Designing a nanobody against a bacterial Hpt domain

A tyrosine stands out on the helical face of the target, a bacterial Hpt domain-containing protein, with glutamates and hydrophobic side chains nearby. Every structure here is computed rather than measured, as is every verdict on whether binding rises, falls or holds.

Target sequence: MAFGYQHPSTDGRWILSEVGMRDEHDSDGGPILSSFRDDPEMTELIDYFVKALPERIAALEEAWQAADVASLKRIAHQLKGSAVGFGFEAIGQAACELEAPLAEAPVGEDVVSGIEAQFRRLVDLCSRAAMDAS

Starting nanobody: QVQLQESGGGLVQAGGSLRLSCAASGSIISRSVNGWYRQAPGKEREFVATISRSGSTYYADSVKGRFTISRDNAKNTVYLQMNSLKPEDTAVYYCAVKYLDEDSGFILTRYWGQGTQVTVSS

Predicted structure:
């Protein structure tokens, strides 16, 4: 087998499977923790990402109130690309679910009215992202 | 476009020391988490040491107290000082850089060097 490119993961001491198996996006409304939270390489990077989310939430809400489809799509695309890499798989999935209908070509229809649930879920998950449970 | 070049590997007797260097072709070290990994023949690549953007350091238990990671942001270079080397430290050592691109929506990009061989004879 030829040596392939490998992402730098050092989770030999860290267990990620329980976060990936849990369905936290509807169950209790509590904090959402990164699946990389116990990785010393990721700690400061995760903190940087979490601290940037309030600005992302504000941008999403502004775009929503303005019915600004282009901005909603752009922000959802960015969150889809970044959130999984920081170990927030639920946020990445919610971003994907918001982006997909925005990428479709509506025929004279108000696409924004049909995606309110996806928008609110993404904002809710982003607002719950945290470094720890306490 | 970013390239990492390791140097400083070689053959050394047990108990000896080596210093590895990793020079980056761009000015990315100061905005990155920098690390060293190693891979012995027939084994998975394993974590050795990392230094965070703020300068905090972390080490694998097997090297703690013997290895020291550092960096020089002005020279855009990361170092691994390896003391009290043991035959089990024999491996190819890889420099890794995790660059955070805040301008592209917080995209995290990983760069790897080509590796440098460290061989510790008994």
């Amino acid at each position: 087998m030829a040596f392939g490119y490998q992402h730098p993961s050092t989770d030999g001491r860290w267990i990620l499977s329980e976060v990936g198996m849990r369905d936290e996006h509807d169950s209790d409304g509590g904090p959402i923790l990164s699946s990389f939270r116990d990785d010393p390489e990721m700690t400061e990077l995760i903190d940087y990402f979490v601290k940037a989310l309030p600005e992302r939430i504000a941008a999403l809400e502004e775009a929503w109130q303005a019915a600004d489809v282009a901005s909603l799509k752009r922000i959802a695309h960015q969150l889809k690309g970044s959130a999984v890499g920081f170990g927030f798989e639920a946020i990445g999935q919610a971003a994907c679910e918001l982006e997909a209908p925005l990428a479709e070509a509506p025929v004279g229809e108000d696409v924004v009215s049909g995606i309110e649930a996806q928008f609110r879920r993404l904002v809710d998950l982003c607002s719950r992202a945290a470094m720890d449970a306490s | 476009q970013v390239q990492l070049q390791e140097s400083g590997g070689g053959l050394v007797q047990a108990g000896g020391s080596l210093r590895l260097s990793c020079a980056a072709s761009g000015s990315i070290i100061s905005r990155s988490v920098n690390g060293w990994y190693r891979q012995a023949p027939g084994k998975e690549r394993e974590f050795v040491a990392t230094i965070s953007r703020s300068g905090s350091t972390y080490y694998a238990d097997s090297v703690k107290g013997r290895f020291t990671i550092s960096r020089d942001n002005a020279k855009n270079t990361v170092y691994l000082q390896m003391n009290s080397l043991k035959p089990e430290d024999t491996a190819v050592y890889y420099c890794a850089v995790k660059y955070l691109d805040e301008d592209s929506g917080f995209i995290l990009t990983r760069y790897w060097g080509q590796g440098t061989q460290v061989t510790v004879s008994s």

Numbering runs sequentially along each chain, not by an antibody scheme. Target residues are always marked as such, and all others belong to the binder. Initially, CDR2 meets target P40, E44 and Y48, while V33, Y37, T50 and K98 surround target E41. CDR3 covers a hydrophobic patch that includes target L45, Y48, F49 and F86. Each mutant is made from and compared with the current lead, at first the starting nanobody, and only improvements are carried forward.

1. How does S54R in CDR2 alter recognition of the target? Prediction: Recognition is essentially unchanged. Arginine keeps the backbone hydrogen bond to target E44 and replaces serine's side-chain bond with packing there and salt bridges to target E44 and D47. It also approaches the positive target K51, which may cancel the benefit.

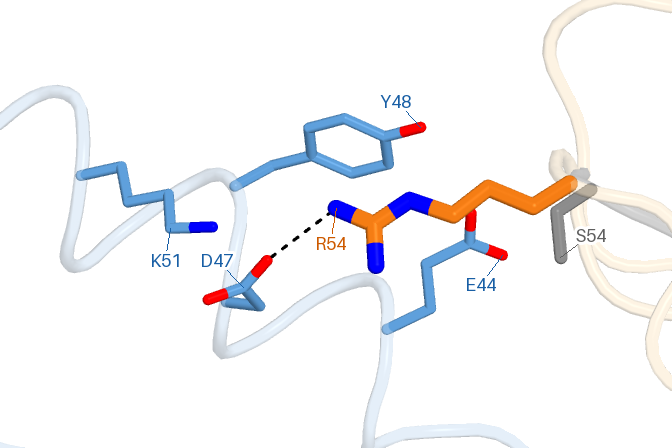
S54R beside target E44, D47, Y48 and K51, with the old side chain gray, the new one orange and target residues blue. Each close-up shows one of several predicted models, with close polar atoms joined by dashes; the text goes by what most predictions agree on, which may be fewer bonds.

2. If I introduce L100W and R110D in CDR3, does binding go down? Prediction: Yes, it drops sharply. L100 rested against target L45, Y48 and F86, R110 had no steady partner, and the mutant cannot be placed reliably. Tryptophan may be too bulky, but the charge reversal could also be responsible.

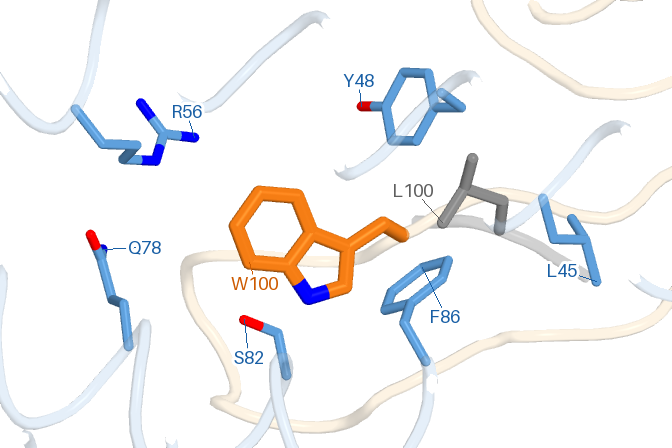
L100W with target L45, Y48 and F86.

3. Do S54A and F106L leave the target bound more firmly than the current lead does? Prediction: No, about as firmly. Alanine retains only the backbone bond to target E44. In CDR3, leucine keeps target Y48, F49 and F86 but loses target A52. Meanwhile, R53 stops packing against target Y48 and E102 gains a hydrogen bond to it, so gains and losses may balance.

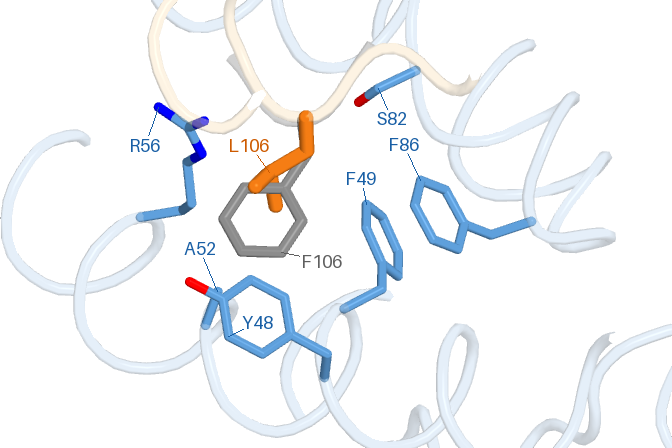
F106L with target Y48, F49, A52 and F86.

4. Does Y58R with L108P help, hurt or do neither? Prediction: It hurts badly. Y58 in CDR2 lay against target P40, and L108 in CDR3 against target M42 and L45. No dependable binding arrangement remains. Proline may distort the loop and arginine may poorly replace an aromatic ring, but their effects cannot be separated.

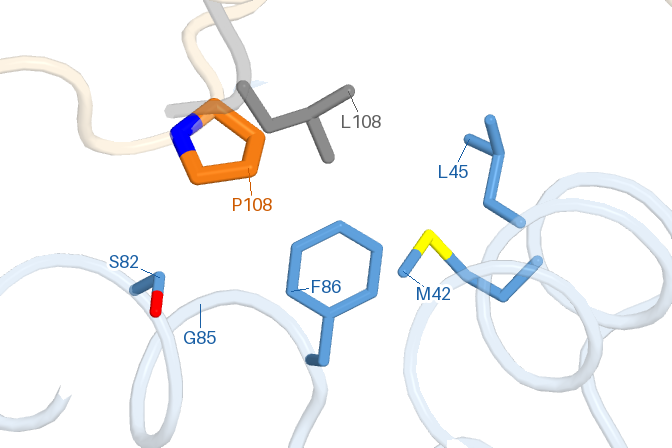
L108P laid onto the current lead's pose, near target M42, L45 and F86.

5. Is I107E in CDR3 likely to make the binder stickier? Prediction: No, likely less sticky. Isoleucine only grazed target G81, yet the mutant has no well-defined position on the target. So faint a contact does not explain the loss.

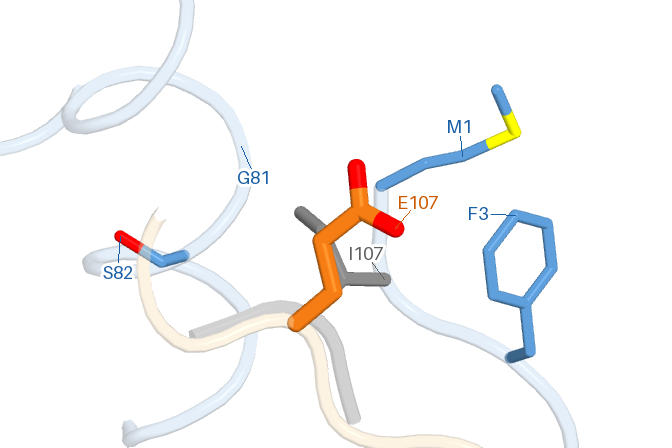
I107E with target M1, F3, G81 and S82.

6. How does F106L alone alter recognition? Prediction: Recognition improves, and this mutant becomes the current lead. Leucine stays against target Y48 and F49 while giving up target A52 and F86. Again, a hydrogen bond from E102 replaces R53's packing at target Y48, so the smaller side chain may let the loop settle differently. Comparison with mutant 3 suggests that S54A has a cost, plausibly its missing side-chain bond to target E44.

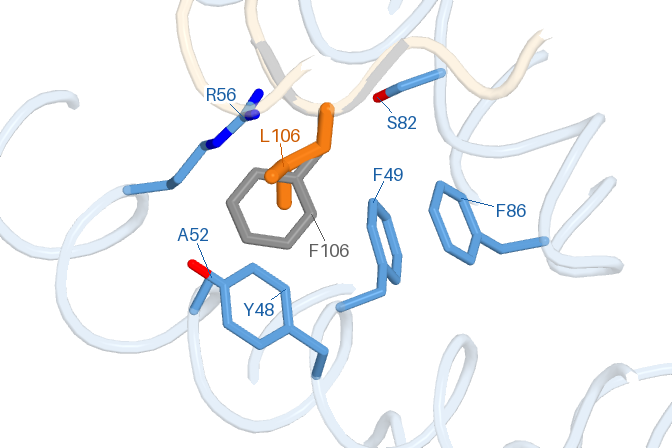
F106L among target Y48, F49, A52 and F86.

7. If I introduce G105F in CDR3, does binding go down? Prediction: No, it holds roughly steady, and the current lead stays. Glycine's backbone hydrogen bond to target S82 gives way to ring packing against target R56 and Q78, apparently an even trade.

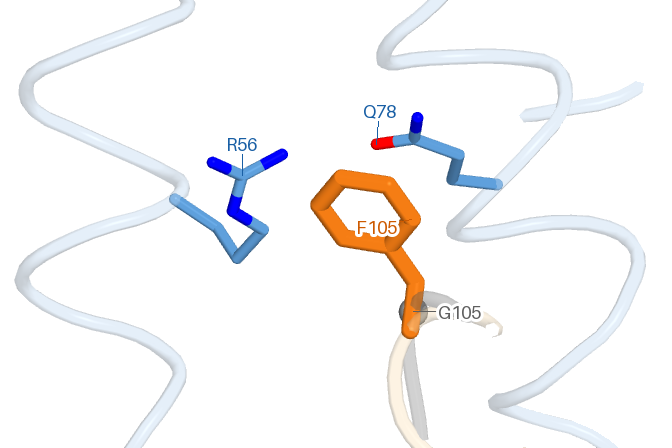
G105F with target R56 and Q78.

8. Does R53Q in CDR2 leave the target more firmly bound? Prediction: No, less firmly. Arginine merely brushed target E44, L45 and Y48, but with glutamine the binder's placement becomes uncertain. Direct contacts explain little, though a positive charge may be useful near this acidic helix.

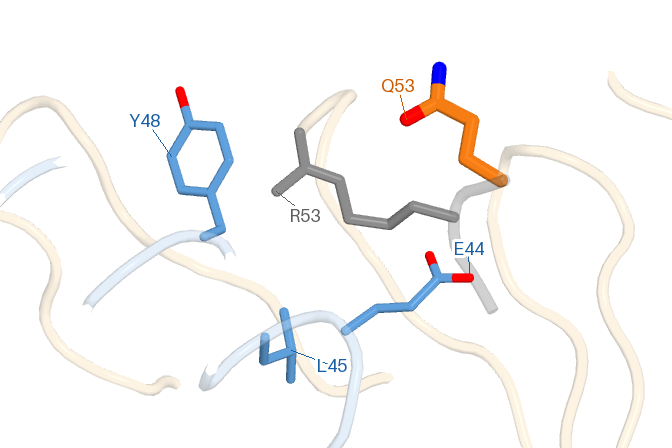
R53Q laid onto the current lead's pose, near target E44, L45 and Y48.

9. How would you rate L108I: helpful, harmful or neutral? Prediction: Neutral, so leucine stays. Leucine touched target M42, L45 and F86, whereas isoleucine keeps only target F86. The position seems to tolerate a differently shaped hydrophobic side chain.

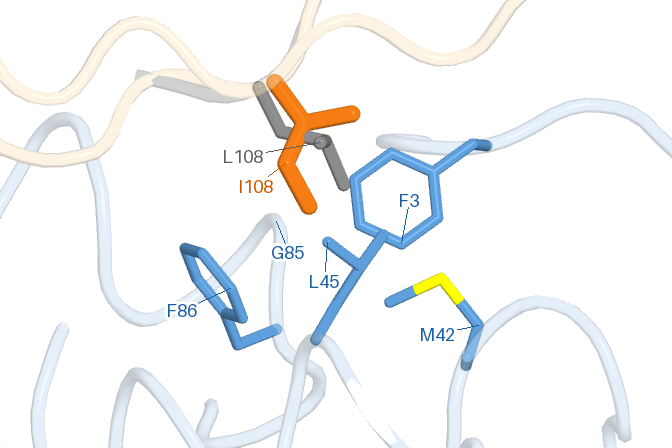
L108I with target M42, L45 and F86.

10. Are K98F and G105F together likely to make the binder stickier? Prediction: Yes, likely stickier, and both CDR3 mutations enter the current lead. K98 formed a salt bridge with target E41 and leaned on target E41, M42 and L45. In a shifted pose, F98 meets target W14 and E41, and R53 gains a backbone hydrogen bond to target E44. F105 trades glycine's hydrogen bond for packing against target R56, Q78, L79 and S82. Since G105F alone was neutral, K98F appears to contribute, either by itself or by helping to seat F105.

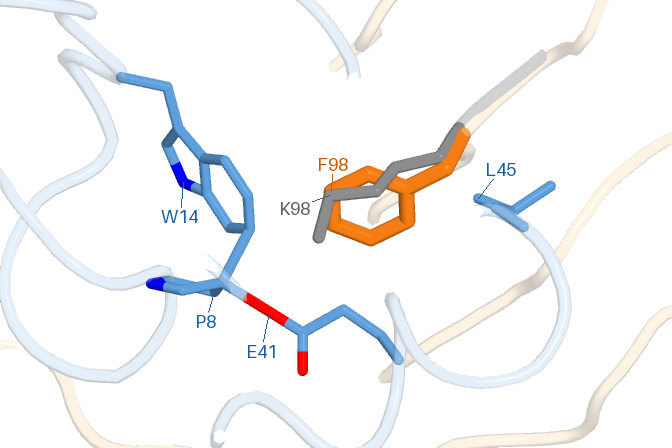
K98F near target W14, E41 and L45, with the old binder laid onto the new pose.

11. How do L100F and E102P in CDR3 alter recognition? Prediction: Recognition worsens greatly. L100 nestled against target L45, Y48 and F86, while E102 touched and hydrogen-bonded to target Y48. The mutant yields no convincing complex. Proline cannot supply that side-chain bond, and a ring at 100 may crowd the patch, but neither mutation is tested alone.

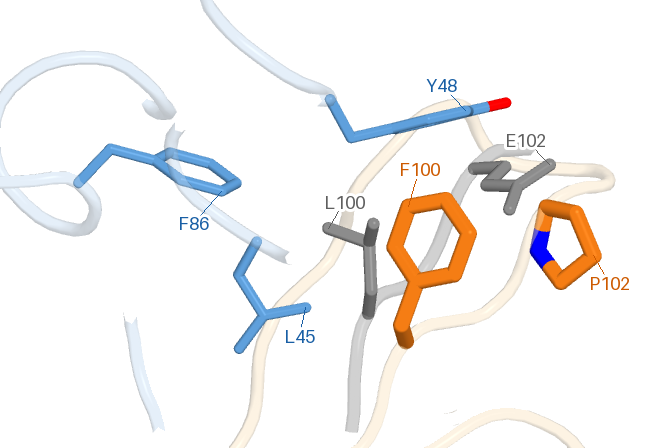
L100F and E102P laid onto the current lead's pose, near target L45, Y48 and F86.

12. If I introduce R53E and L106A, does binding go down? Prediction: Yes, steeply. R53 made a backbone bond to target E44, L106 covered target Y48, F49 and F86, and no reliable pose survives. Glutamate may repel the acidic helix, alanine may leave a hydrophobic gap, or both.

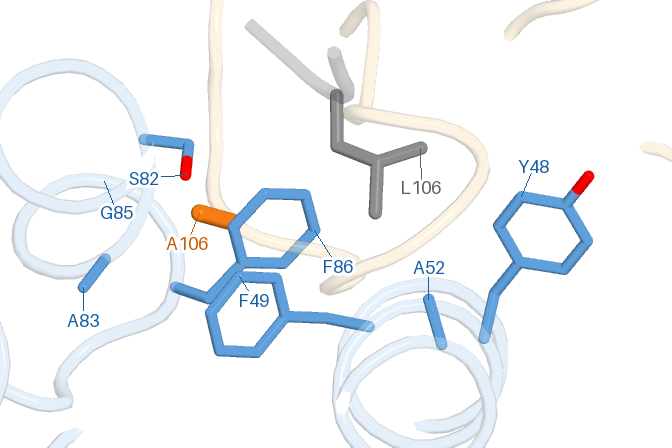
L106A laid onto the current lead's pose, near target Y48, F49 and F86.

13. Does F105I leave the target bound more firmly? Prediction: No, far less firmly. The ring lay across target R56, Q78, L79 and S82, whereas isoleucine only skims target R56, Q78 and S82, and the binder shifts. Although glycine served in an earlier lead, this arrangement seems to depend on the ring's reach and flat face.

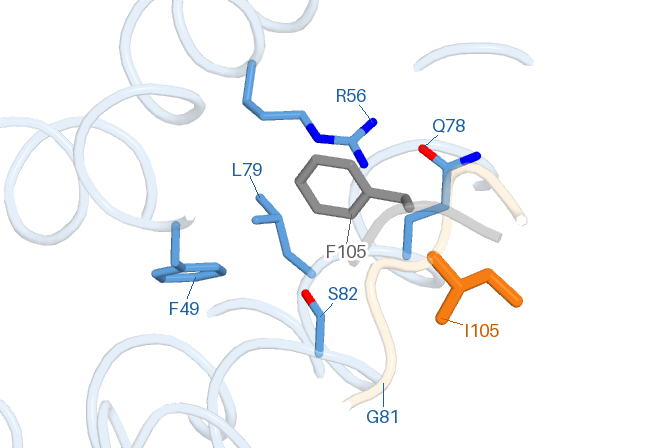
F105I with target R56, Q78, L79 and S82.

14. Does S52R in CDR2 help, hurt or do neither? Prediction: It helps, and joins the current lead. Serine scarcely reached target E44, while arginine lies along it and hydrogen-bonds to the backbone of target P40. S56 gains a hydrogen bond to target E44 as R53 loses its own, and F98 picks up target M42. A long, positive hydrogen-bond donor plausibly suits this acidic stretch.

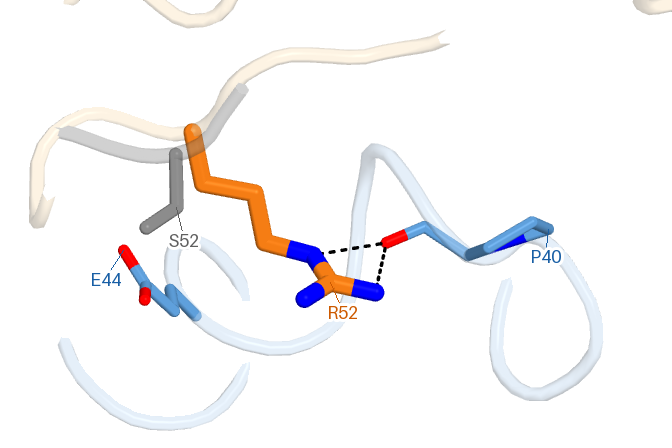
S52R with target P40 and E44.

15. Are F105N and I107F likely to make the binder stickier? Prediction: No, likely much less sticky. Asparagine keeps target Q78 but loses target R56, and the bond from S56 to target E44 disappears. F107 touches target G81 and S82, just as isoleucine did. The contacts point toward the lost ring at 105, though I107F may share the blame.

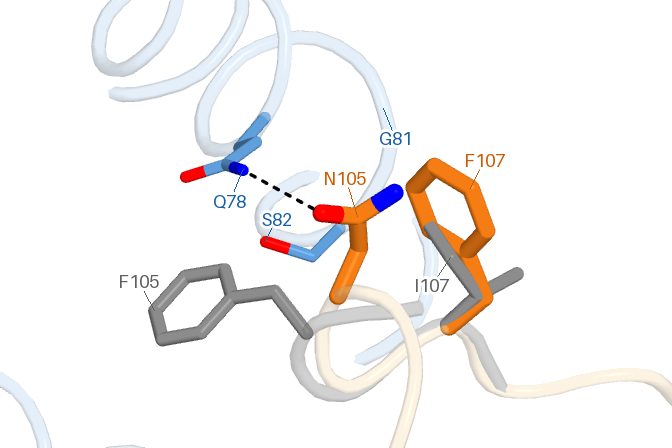
F105N and I107F near target Q78, G81 and S82, with the old binder laid onto the new pose.

16. How does T50N in CDR2 alter recognition? Prediction: Recognition worsens severely. Threonine sat against target E41, and with asparagine the binder finds no clear orientation. The longer, more polar side chain may fit poorly where a compact, branched one sat.

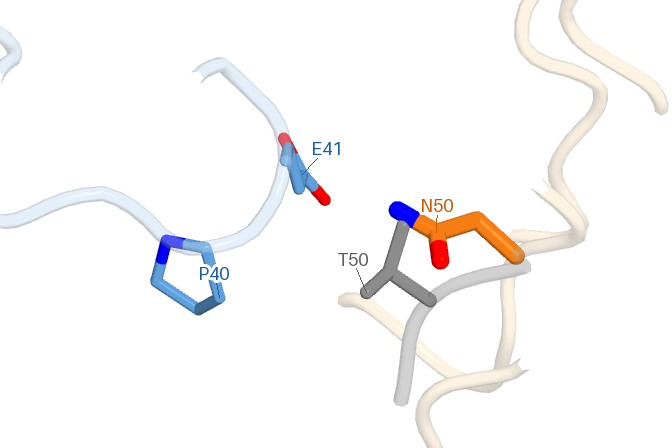
T50N with target P40 and E41.

17. If I introduce L106I and I107L, does binding go down? Prediction: No, it goes up, and both mutations are kept. I106 retains target Y48 and F86, releases target F49 and gains a backbone hydrogen bond to target S82. Residue 107 eases away from target G81 and S82, while F105 gains target F49 and A52, and F98 gains target L45. Moving the side-chain branches seems to reseat CDR3, though neither mutation can be credited alone.

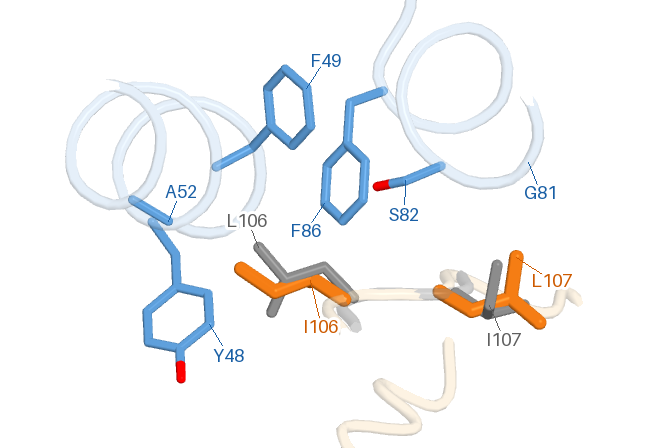
L106I and I107L with target Y48, F49, G81, S82 and F86.

The best design overall is mutant 17, which carries S52R, K98F, G105F, F106I and I107L relative to the start. It is predicted to bind far better than the starting nanobody, with a confidently modelled interface.

Final sequence: QVQLQESGGGLVQAGGSLRLSCAASGSIISRSVNGWYRQAPGKEREFVATIRRSGSTYYADSVKGRFTISRDNAKNTVYLQMNSLKPEDTAVYYCAVFYLDEDSFILLTRYWGQGTQVTVSS

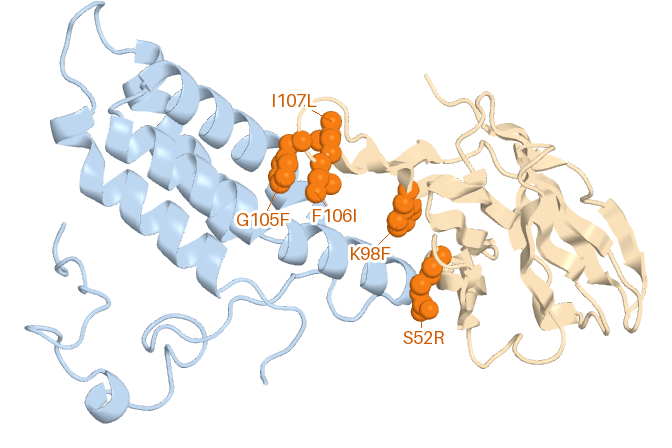
The whole final complex, with the target pale blue, the binder pale orange and side chains that differ from the start as orange spheres.

On the target's acidic helix, the predictions favor close packing combined with hydrogen bonds. V33, Y37, a compact T50 and F98 surround target E41, where the original salt bridge appears dispensable. F47 and Y58 rest against target P40, a long R52 spans target P40 and E44, and position 54 prefers a side chain able to bond with target E44.

On the hydrophobic patch, they favor medium-sized aliphatic side chains at 100, 106 and 108, covering target M42, L45, Y48 and F86. With F98 in place, they also favor an aromatic ring at 105, reaching from target F49 to target Q78. E102 hydrogen-bonds to target Y48, and R110 to the backbone of target G85.

The predictions argue against asparagine at 50, removing the positive charge at 53, glutamate at 107, and exchanging the seated ring at 105 for a smaller side chain. Aromatics at 100, alanine at 106 and prolines at 102 or 108 also look risky, although each appears only alongside another mutation.